Designing a minibinder against a Promicromonospora polyketide cyclase/dehydrase/lipid transport protein

Target sequence: MAHAYRTAARVDAPADVVWRLLSDVEGMPGWTRSMTRVSIVDGDGLAVGTRVEIEQPGLPRATWEVDGLTDGRSFSWSSSSPGVRTGAAHLVTPQPGAGSDGGEACDVTLVVAQSGMLAGLTNLALGPRVRELVDTELAGLVAAAERAAGRRTAPPEA

Starting binder: MERYTPYKNENGDRVIEYVSPDKRFKVIEDPNKPPGDFYVEDDDGDFAAIIRALAYEDEYFKELA

Structure prediction before any mutation:
């Protein structure tokens, strides 16, 4: 039985700012705590077939392969281990006129899924951690993109 | 030819049914988990199709927010 988690947020930044952060995969640890190291081990930049080694807190180190790419809009990658396949996708949707300054904002959607014979057990054991890491990635991306776009990222004091 | 059909089931859970010439499965909102968690019925291991269903049907899932 397969399991999936989907989360989304409005980002007060142009889509190309968000895409630049996402497409520089080796730079991800600089803006999210959900990944401690990302290293391309085969391939040249973000492209289908590029293989990337990823270290995440509380999860085994894994090699991911980019298996989908729509430049400026989305990419996906997947990793296999015995009995479980894990994949994730990043989607960026421009929202013209939705920015705080009247310019462009965007929506970001993150999806992670696990399938295979052991996916049910893996979801029971690691599902909350995976959800936490995906939420952490999205929050870090929002903060970094809004900072790069010159938009206010700090919440007002209560 | 792939088809994605969003609907709500008898319990009000959101569903995306995926159908292609050689595959079909359903991605179903899990009522016993926090928002954003799904399980998959009839999965045959086409992982990329599951991801596409959740990512490409973004407007259907904006109602989750």
């Amino acid at each position: 039985m397969a399991h999936a988690y989907r989360t989304a947020a409005r980002v007060d930044a142009p889509a190309d700012v968000v895409w630049r952060l996402l497409s520089d995969v080796e730079g991800m640890p600089g803006w999210t705590r959900s990944m401690t190291r990302v290293s391309i081990v085969d391939g040249d930049g973000l492209a289908v077939g590029t293989r990337v080694e990823i270290e995440q807190p509380g999860l085994p180190r894994a090699t991911w392969e980019v298996d989908g790419l729509t430049d400026g809009r989305s990419f996906s990658w997947s990793s296999s281990s015995p009995g479980v396949r894990t994949g994730a996708a990043h989607l960026v949707t421009p929202q013209p006129g939705a920015g705080s300054d009247g310019g462009e904002a965007c929506d970001v959607t993150l999806v992670v899924a696990q399938s295979g014979m052991l996916a049910g057990l893996t979801n029971l054991a690691l599902g909350p951690r995976v959800r936490e890491l995906v939420d952490t990635e999205l929050a870090g991306l929002v903060a970094a993109a809004e900072r790069a776009a010159g938009r206010r990222t700090a919440p007002p004091e209560a | 030819m792939e088809r994605y059909t969003p609907y709500k089931n008898e319990n009000g859970d959101r569903v995306i049914e995926y159908v292609s010439p050689d595959k079909r499965f359903k991605v179903i909102e899990d009522p016993n988990k926090p928002p954003g968690d799904f399980y998959v019925e009839d999965d045959d291991g086409d992982f990329a199709a599951i991801i596409r269903a959740l990512a490409y049907e973004d407007e259907y899932f904006k109602e989750l927010a």

All structures and changes in binding described here were computed, and none was checked by experiment.

Round 1 tested L54N on the starting binder, the first template. Binder Leu54, in the helix, lay against target Val111, and its backbone hydrogen-bonded to target Arg6. Predicted binding was sharply reduced. No reliable pose emerged, probably because a polar amide suited this nonpolar contact poorly.

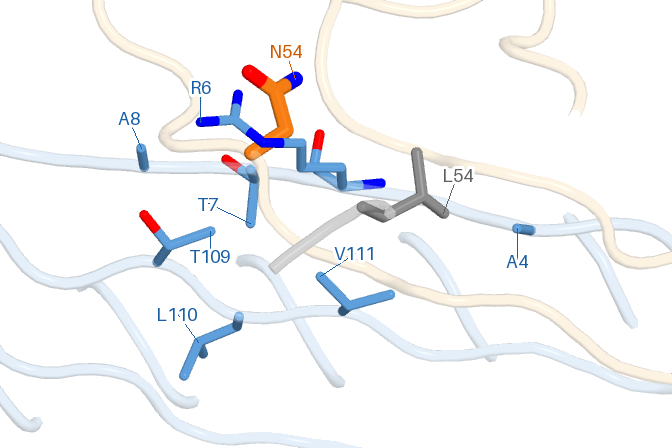
L54N overlaid on the template's pose near target Arg6 and Val111, with the old side chain gray, the new one orange and target residues blue. Here and below, any dashes link polar atoms that lie close in one sampled model; the discussion ignores those that don't recur across predictions.

Round 2 combined F38Y+I51L. Binder Phe38, in a strand, made a backbone hydrogen bond with target Ala4, while helical Ile51 rested on target Ala88 and Val111. Predicted binding was improved, and this variant became the template. Tyr38 kept the bond and, along with binder Glu57, gained contact with target Arg6. Leu51 additionally reached target Gly87 and Ala89. Broader packing may have helped, though neither substitution could be credited alone.

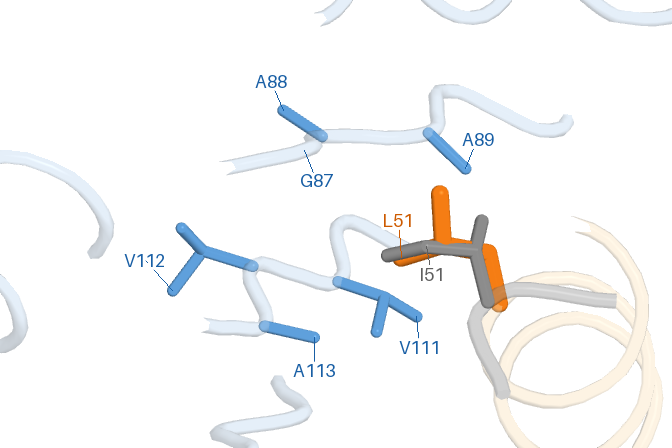
I51L with target Gly87, Ala88, Ala89 and Val111.

Round 3 tried Y38I+A55N. Binder Tyr38 contacted target Ala4 and Arg6, and helical Ala55 touched target Leu91. The pair was predicted to diminish binding greatly. The complex could not be modelled confidently; losing the ring or placing an amide against leucine could each have been responsible.

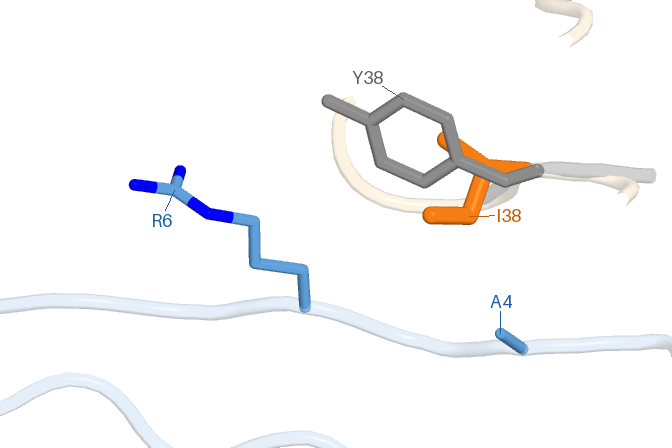
Y38I with target Ala4 and Arg6.

In round 4, Y38E+L54F replaced the binder's tyrosine beside target Ala4 and Arg6 and its leucine on target Val111. Predicted binding was severely reduced, with no dependable pose. Glutamate might seem a natural partner for arginine, but any such attraction apparently failed to offset the missing ring, the added bulk at 54, or both.

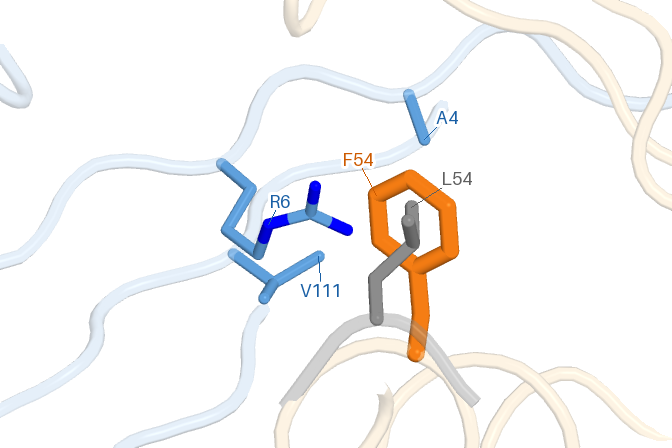
L54F with target Ala4, Arg6 and Val111.

Round 5 introduced G36F+V40P. Binder Gly36, in a loop, and Val40, in the strand, made backbone hydrogen bonds with target Arg6 and Ala2, respectively. A large reduction in binding was predicted, and the pose became uncertain. Proline lacks the amide hydrogen used in strand pairing, and phenylalanine disfavors some backbone angles open to glycine, so either could have disrupted the pairing.

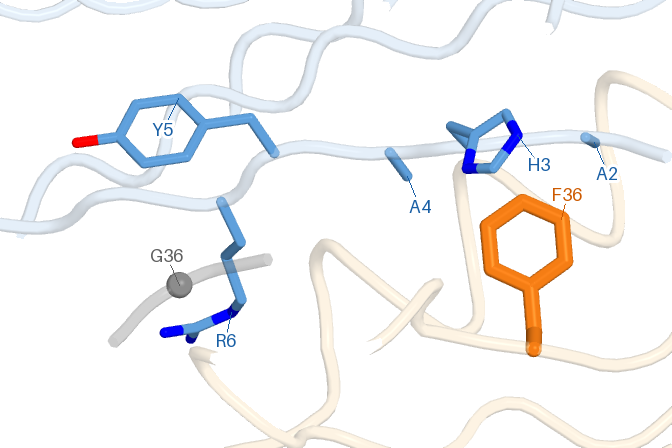
G36F overlaid on the template's pose beside target Ala2 through Arg6.

Round 6 made the single substitution Y39D in the binder's strand, where Tyr39 only grazed target Ala2 and His3. Predicted binding was reduced. Asp39 did hydrogen-bond to target His3, but aspartate is a poor strand former, which may have outweighed the new bond.

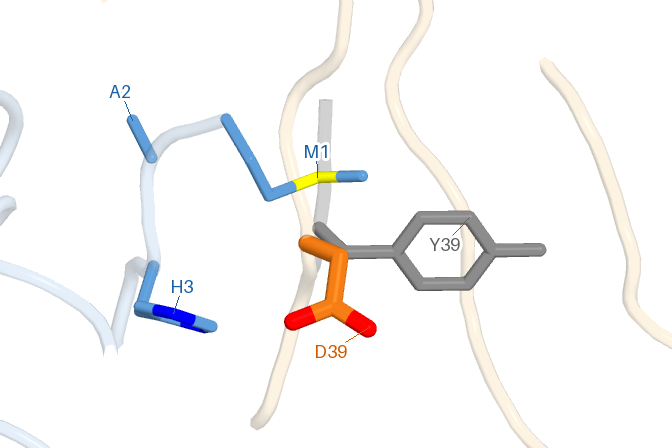
Y39D with target Met1, Ala2 and His3.

Round 7 enlarged two binder residues with V40I+L54W. Val40 sat against target Ala2, and Leu54 against target Val111. The substitutions were predicted to diminish binding. Ile40 kept its backbone bond but packed on target Ala4, while Trp54 spread over target Ala4, Arg6 and Val111. Binder Glu57 lost its salt bridge to Arg6, suggesting that the extra bulk displaced a useful interaction.

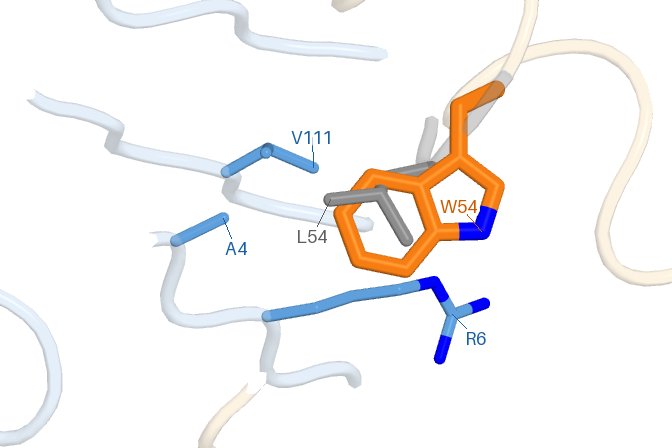
L54W with target Ala4, Arg6 and Val111.

Round 8 altered the binder's helix with Y56R+D58N. Tyr56 leaned on target Leu91, and Asp58 formed a salt bridge with target Arg6. Predicted binding was reduced. Arg56 found no lasting partner and neutral Asn58 only brushed Arg6, so lost packing and lost charge pairing were both plausible causes.

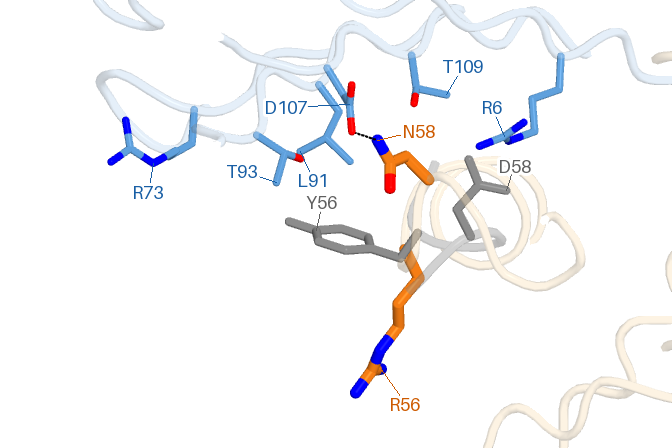
Y56R+D58N with target Arg6, Arg73 and Leu91.

Round 9 tested Y38F+E57S. Binder Tyr38 and Glu57 both touched target Arg6, the latter through a salt bridge. Predicted binding was essentially unchanged, and the template was retained. Phe38 preserved the backbone bond to target Ala4, and Ser57 hydrogen-bonded to Arg6. Neither the tyrosine hydroxyl nor this salt bridge seemed essential, perhaps because binder Asp58 still supplied a negative charge.

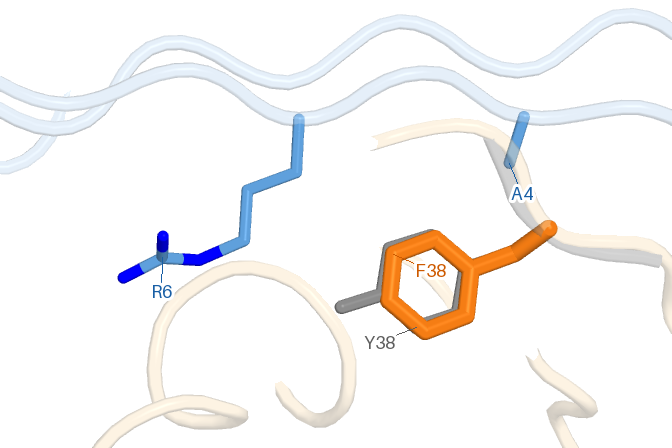
Y38F with target Ala4 and Arg6.

In round 10, D37S replaced an aspartate in the binder's strand that formed a salt bridge with Arg131, on a target helix. The substitution was predicted to boost binding and entered the template. Ser37 made only glancing contact with target Ala4, Tyr5 and Arg131, while binder Pro34 settled against Arg131 and Tyr38 left target Arg6. These contacts did not clearly explain the gain, although serine may have suited the strand better.

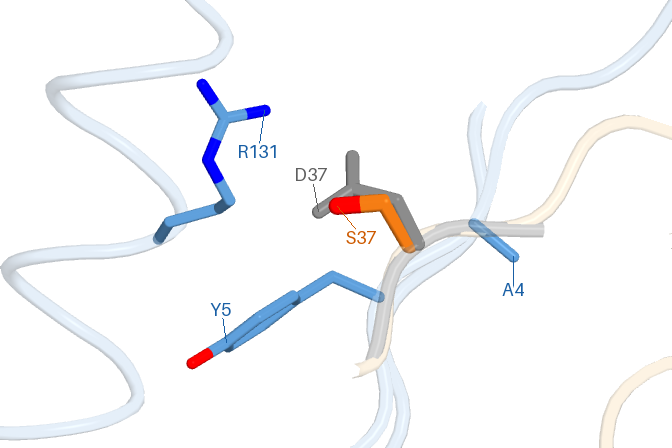
D37S with target Ala4, Tyr5 and Arg131.

Round 11 tried K33I in a binder loop, where Lys33 lightly touched target His3, Asn123 and Arg131. Predicted binding was strongly reduced. Ile33 made no persistent target contact. Losing such faint contacts hardly accounted for the result; a side chain branched near the backbone may have distorted the loop.

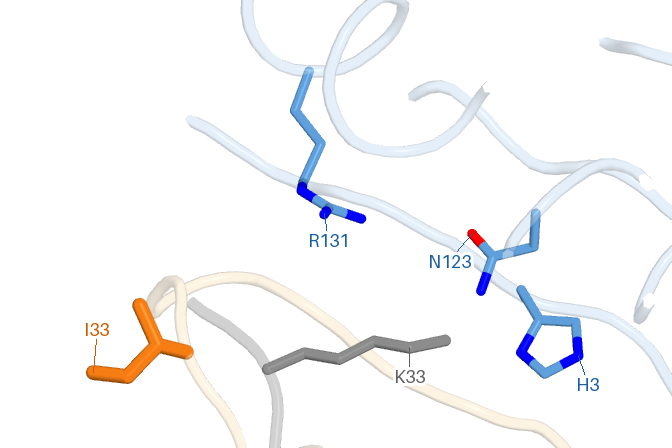
K33I with target His3, Asn123 and Arg131.

Round 12 paired K33T+G36L, replacing the same lightly engaged lysine and the binder glycine bonded to target Arg6. Binding was predicted to diminish substantially. Leu36 kept the backbone bond and packed against Arg6, but Thr33 had no stable partner, and binder Pro34 and Glu57 lost packing on target Arg131 and Arg6, respectively. Threonine branches like isoleucine, so loop distortion was again possible, as was a cost of losing glycine.

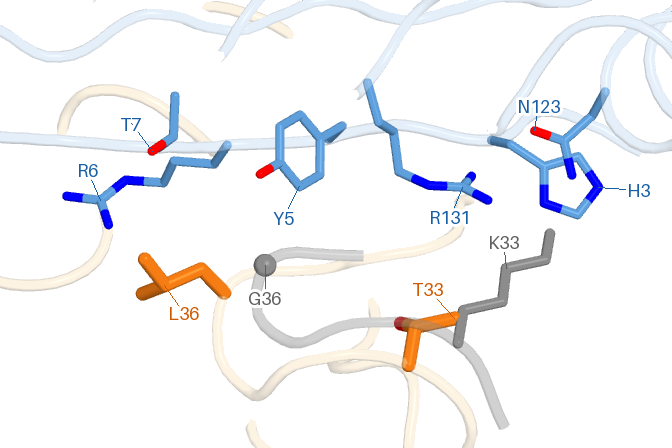
K33T+G36L with target His3, Arg6, Asn123 and Arg131.

Round 13 examined Y38L+D58S. Binder Tyr38 was backbone-bonded to target Ala4, and Asp58 paired with target Arg6. Predicted binding was greatly reduced. Leu38 kept its bond and packed on Ala4, Ser58 offered Arg6 only a hydrogen bond, and binder Leu51 lost its packing on target Ala89 and Val111. The ring, the charge or both may have helped seat the helix.

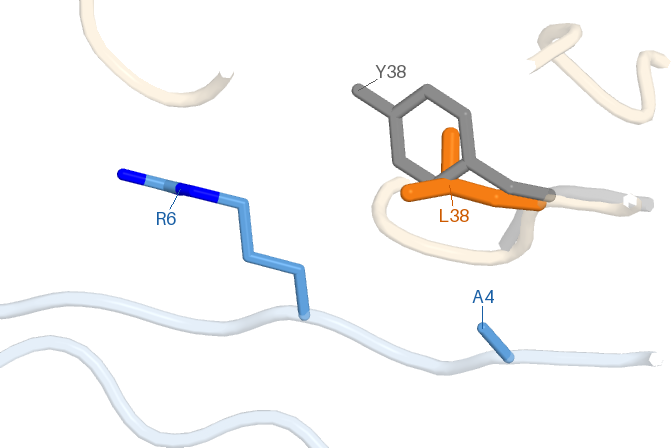
Y38L with target Ala4 and Arg6.

Round 14 brought S37M+Y39S to the binder's strand. Ser37 skimmed target Ala4, Tyr5 and Arg131, and Tyr39 skimmed target Ala2 and His3. The model predicted reduced binding. Met37 packed against Tyr5 and Arg131, binder Pro34 lost its contact with Arg131, and Ser39 remained marginal. Given round 6, removing Tyr39 was a reasonable suspect, though unproven.

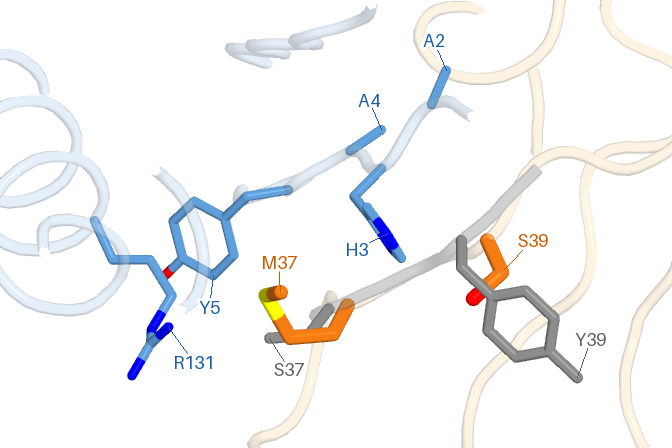
S37M+Y39S with target Ala2, His3, Tyr5 and Arg131.

Round 15 tested S37E+F47L. Binder Ser37 had only its faint contacts, while helical Phe47 covered target Arg85 to Gly87 and Ala113 to Ser115. Predicted binding was improved, making this the new template. Glu37 packed on target Tyr5 and Arg131 and restored the salt bridge to Arg131. Leu47 covered less, keeping Arg85 to Gly87 and Ala113, but binder Leu51 gained target Val112. Glutamate's longer reach than aspartate, a closer fit of the helix, or both may have helped.

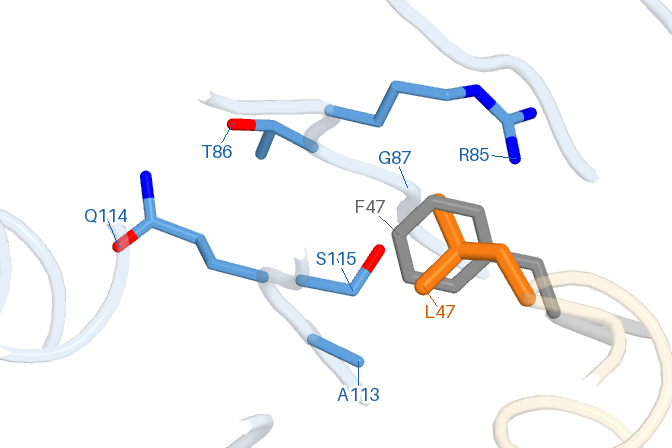
F47L with target Arg85, Thr86, Gly87 and Ala113 through Ser115.

Round 16 applied Y39D to this template, in which binder Tyr39 rested on target Met1. A large reduction in binding was predicted. Asp39 merely brushed target Ala2 and His3. The penalty exceeded that in round 6, perhaps because packing was now lost and no hydrogen bond compensated.

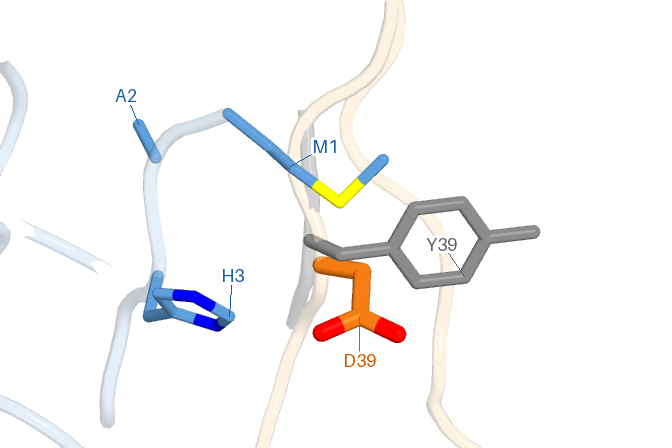
Y39D with target Met1, Ala2 and His3.

Round 17 combined Y39A+E59R. Binder Tyr39 touched target Met1, and helical Glu59 formed a salt bridge with target Arg73. Together they were predicted to diminish binding. Ala39 scarcely reached target Ala2, and Arg59 held no steady contact. Either the missing ring or a positive charge near Arg73 could have been to blame.

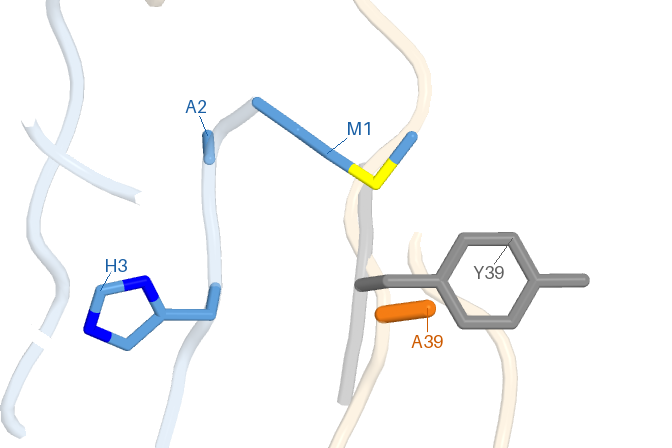
Y39A with target Met1, Ala2 and His3.

The best design was therefore the template from round 15, carrying D37E+F38Y+F47L+I51L relative to the start. Its predicted binding was greatly improved over the starting binder's, and its interface was modelled with confidence.

Final binder: MERYTPYKNENGDRVIEYVSPDKRFKVIEDPNKPPGEYYVEDDDGDLAAILRALAYEDEYFKELA

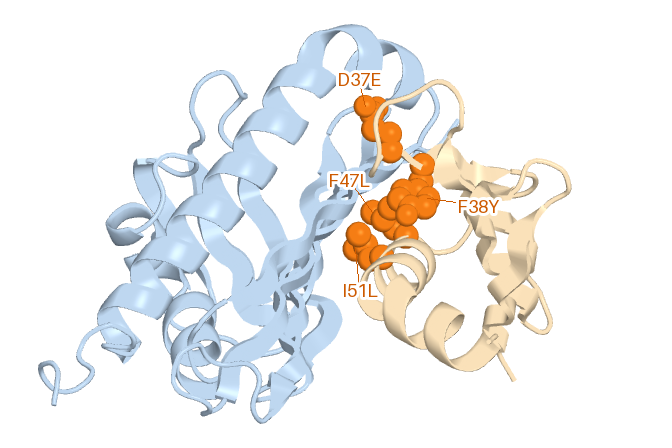
The whole final complex, with the target pale blue, the binder pale orange and side chains that differ from the start as orange spheres.

For this target, the predictions favored a binder strand paired through Gly36, Tyr38 and Val40 with the backbone of target Arg6, Ala4 and Ala2. They favored an aromatic ring at binder position 38, tyrosine at 39, and glutamate at 37 facing target Arg131, although serine there also outperformed aspartate. On the binder's helix, they favored leucines at 47, 51 and 54 against the target's sheet, Ala55 and Tyr56 against target Leu91, and acidic residues at 58 and 59 for target Arg6 and Arg73. Several of these preferences rested only on paired substitutions.

The clearest things to avoid, each predicted to diminish binding on its own, were asparagine at binder position 54, aspartate at 39 and isoleucine at 33. Less directly, the predictions argued against proline in the pairing strand, large residues at 36, aromatic bulk at 54 and added positive charge near the target's arginines.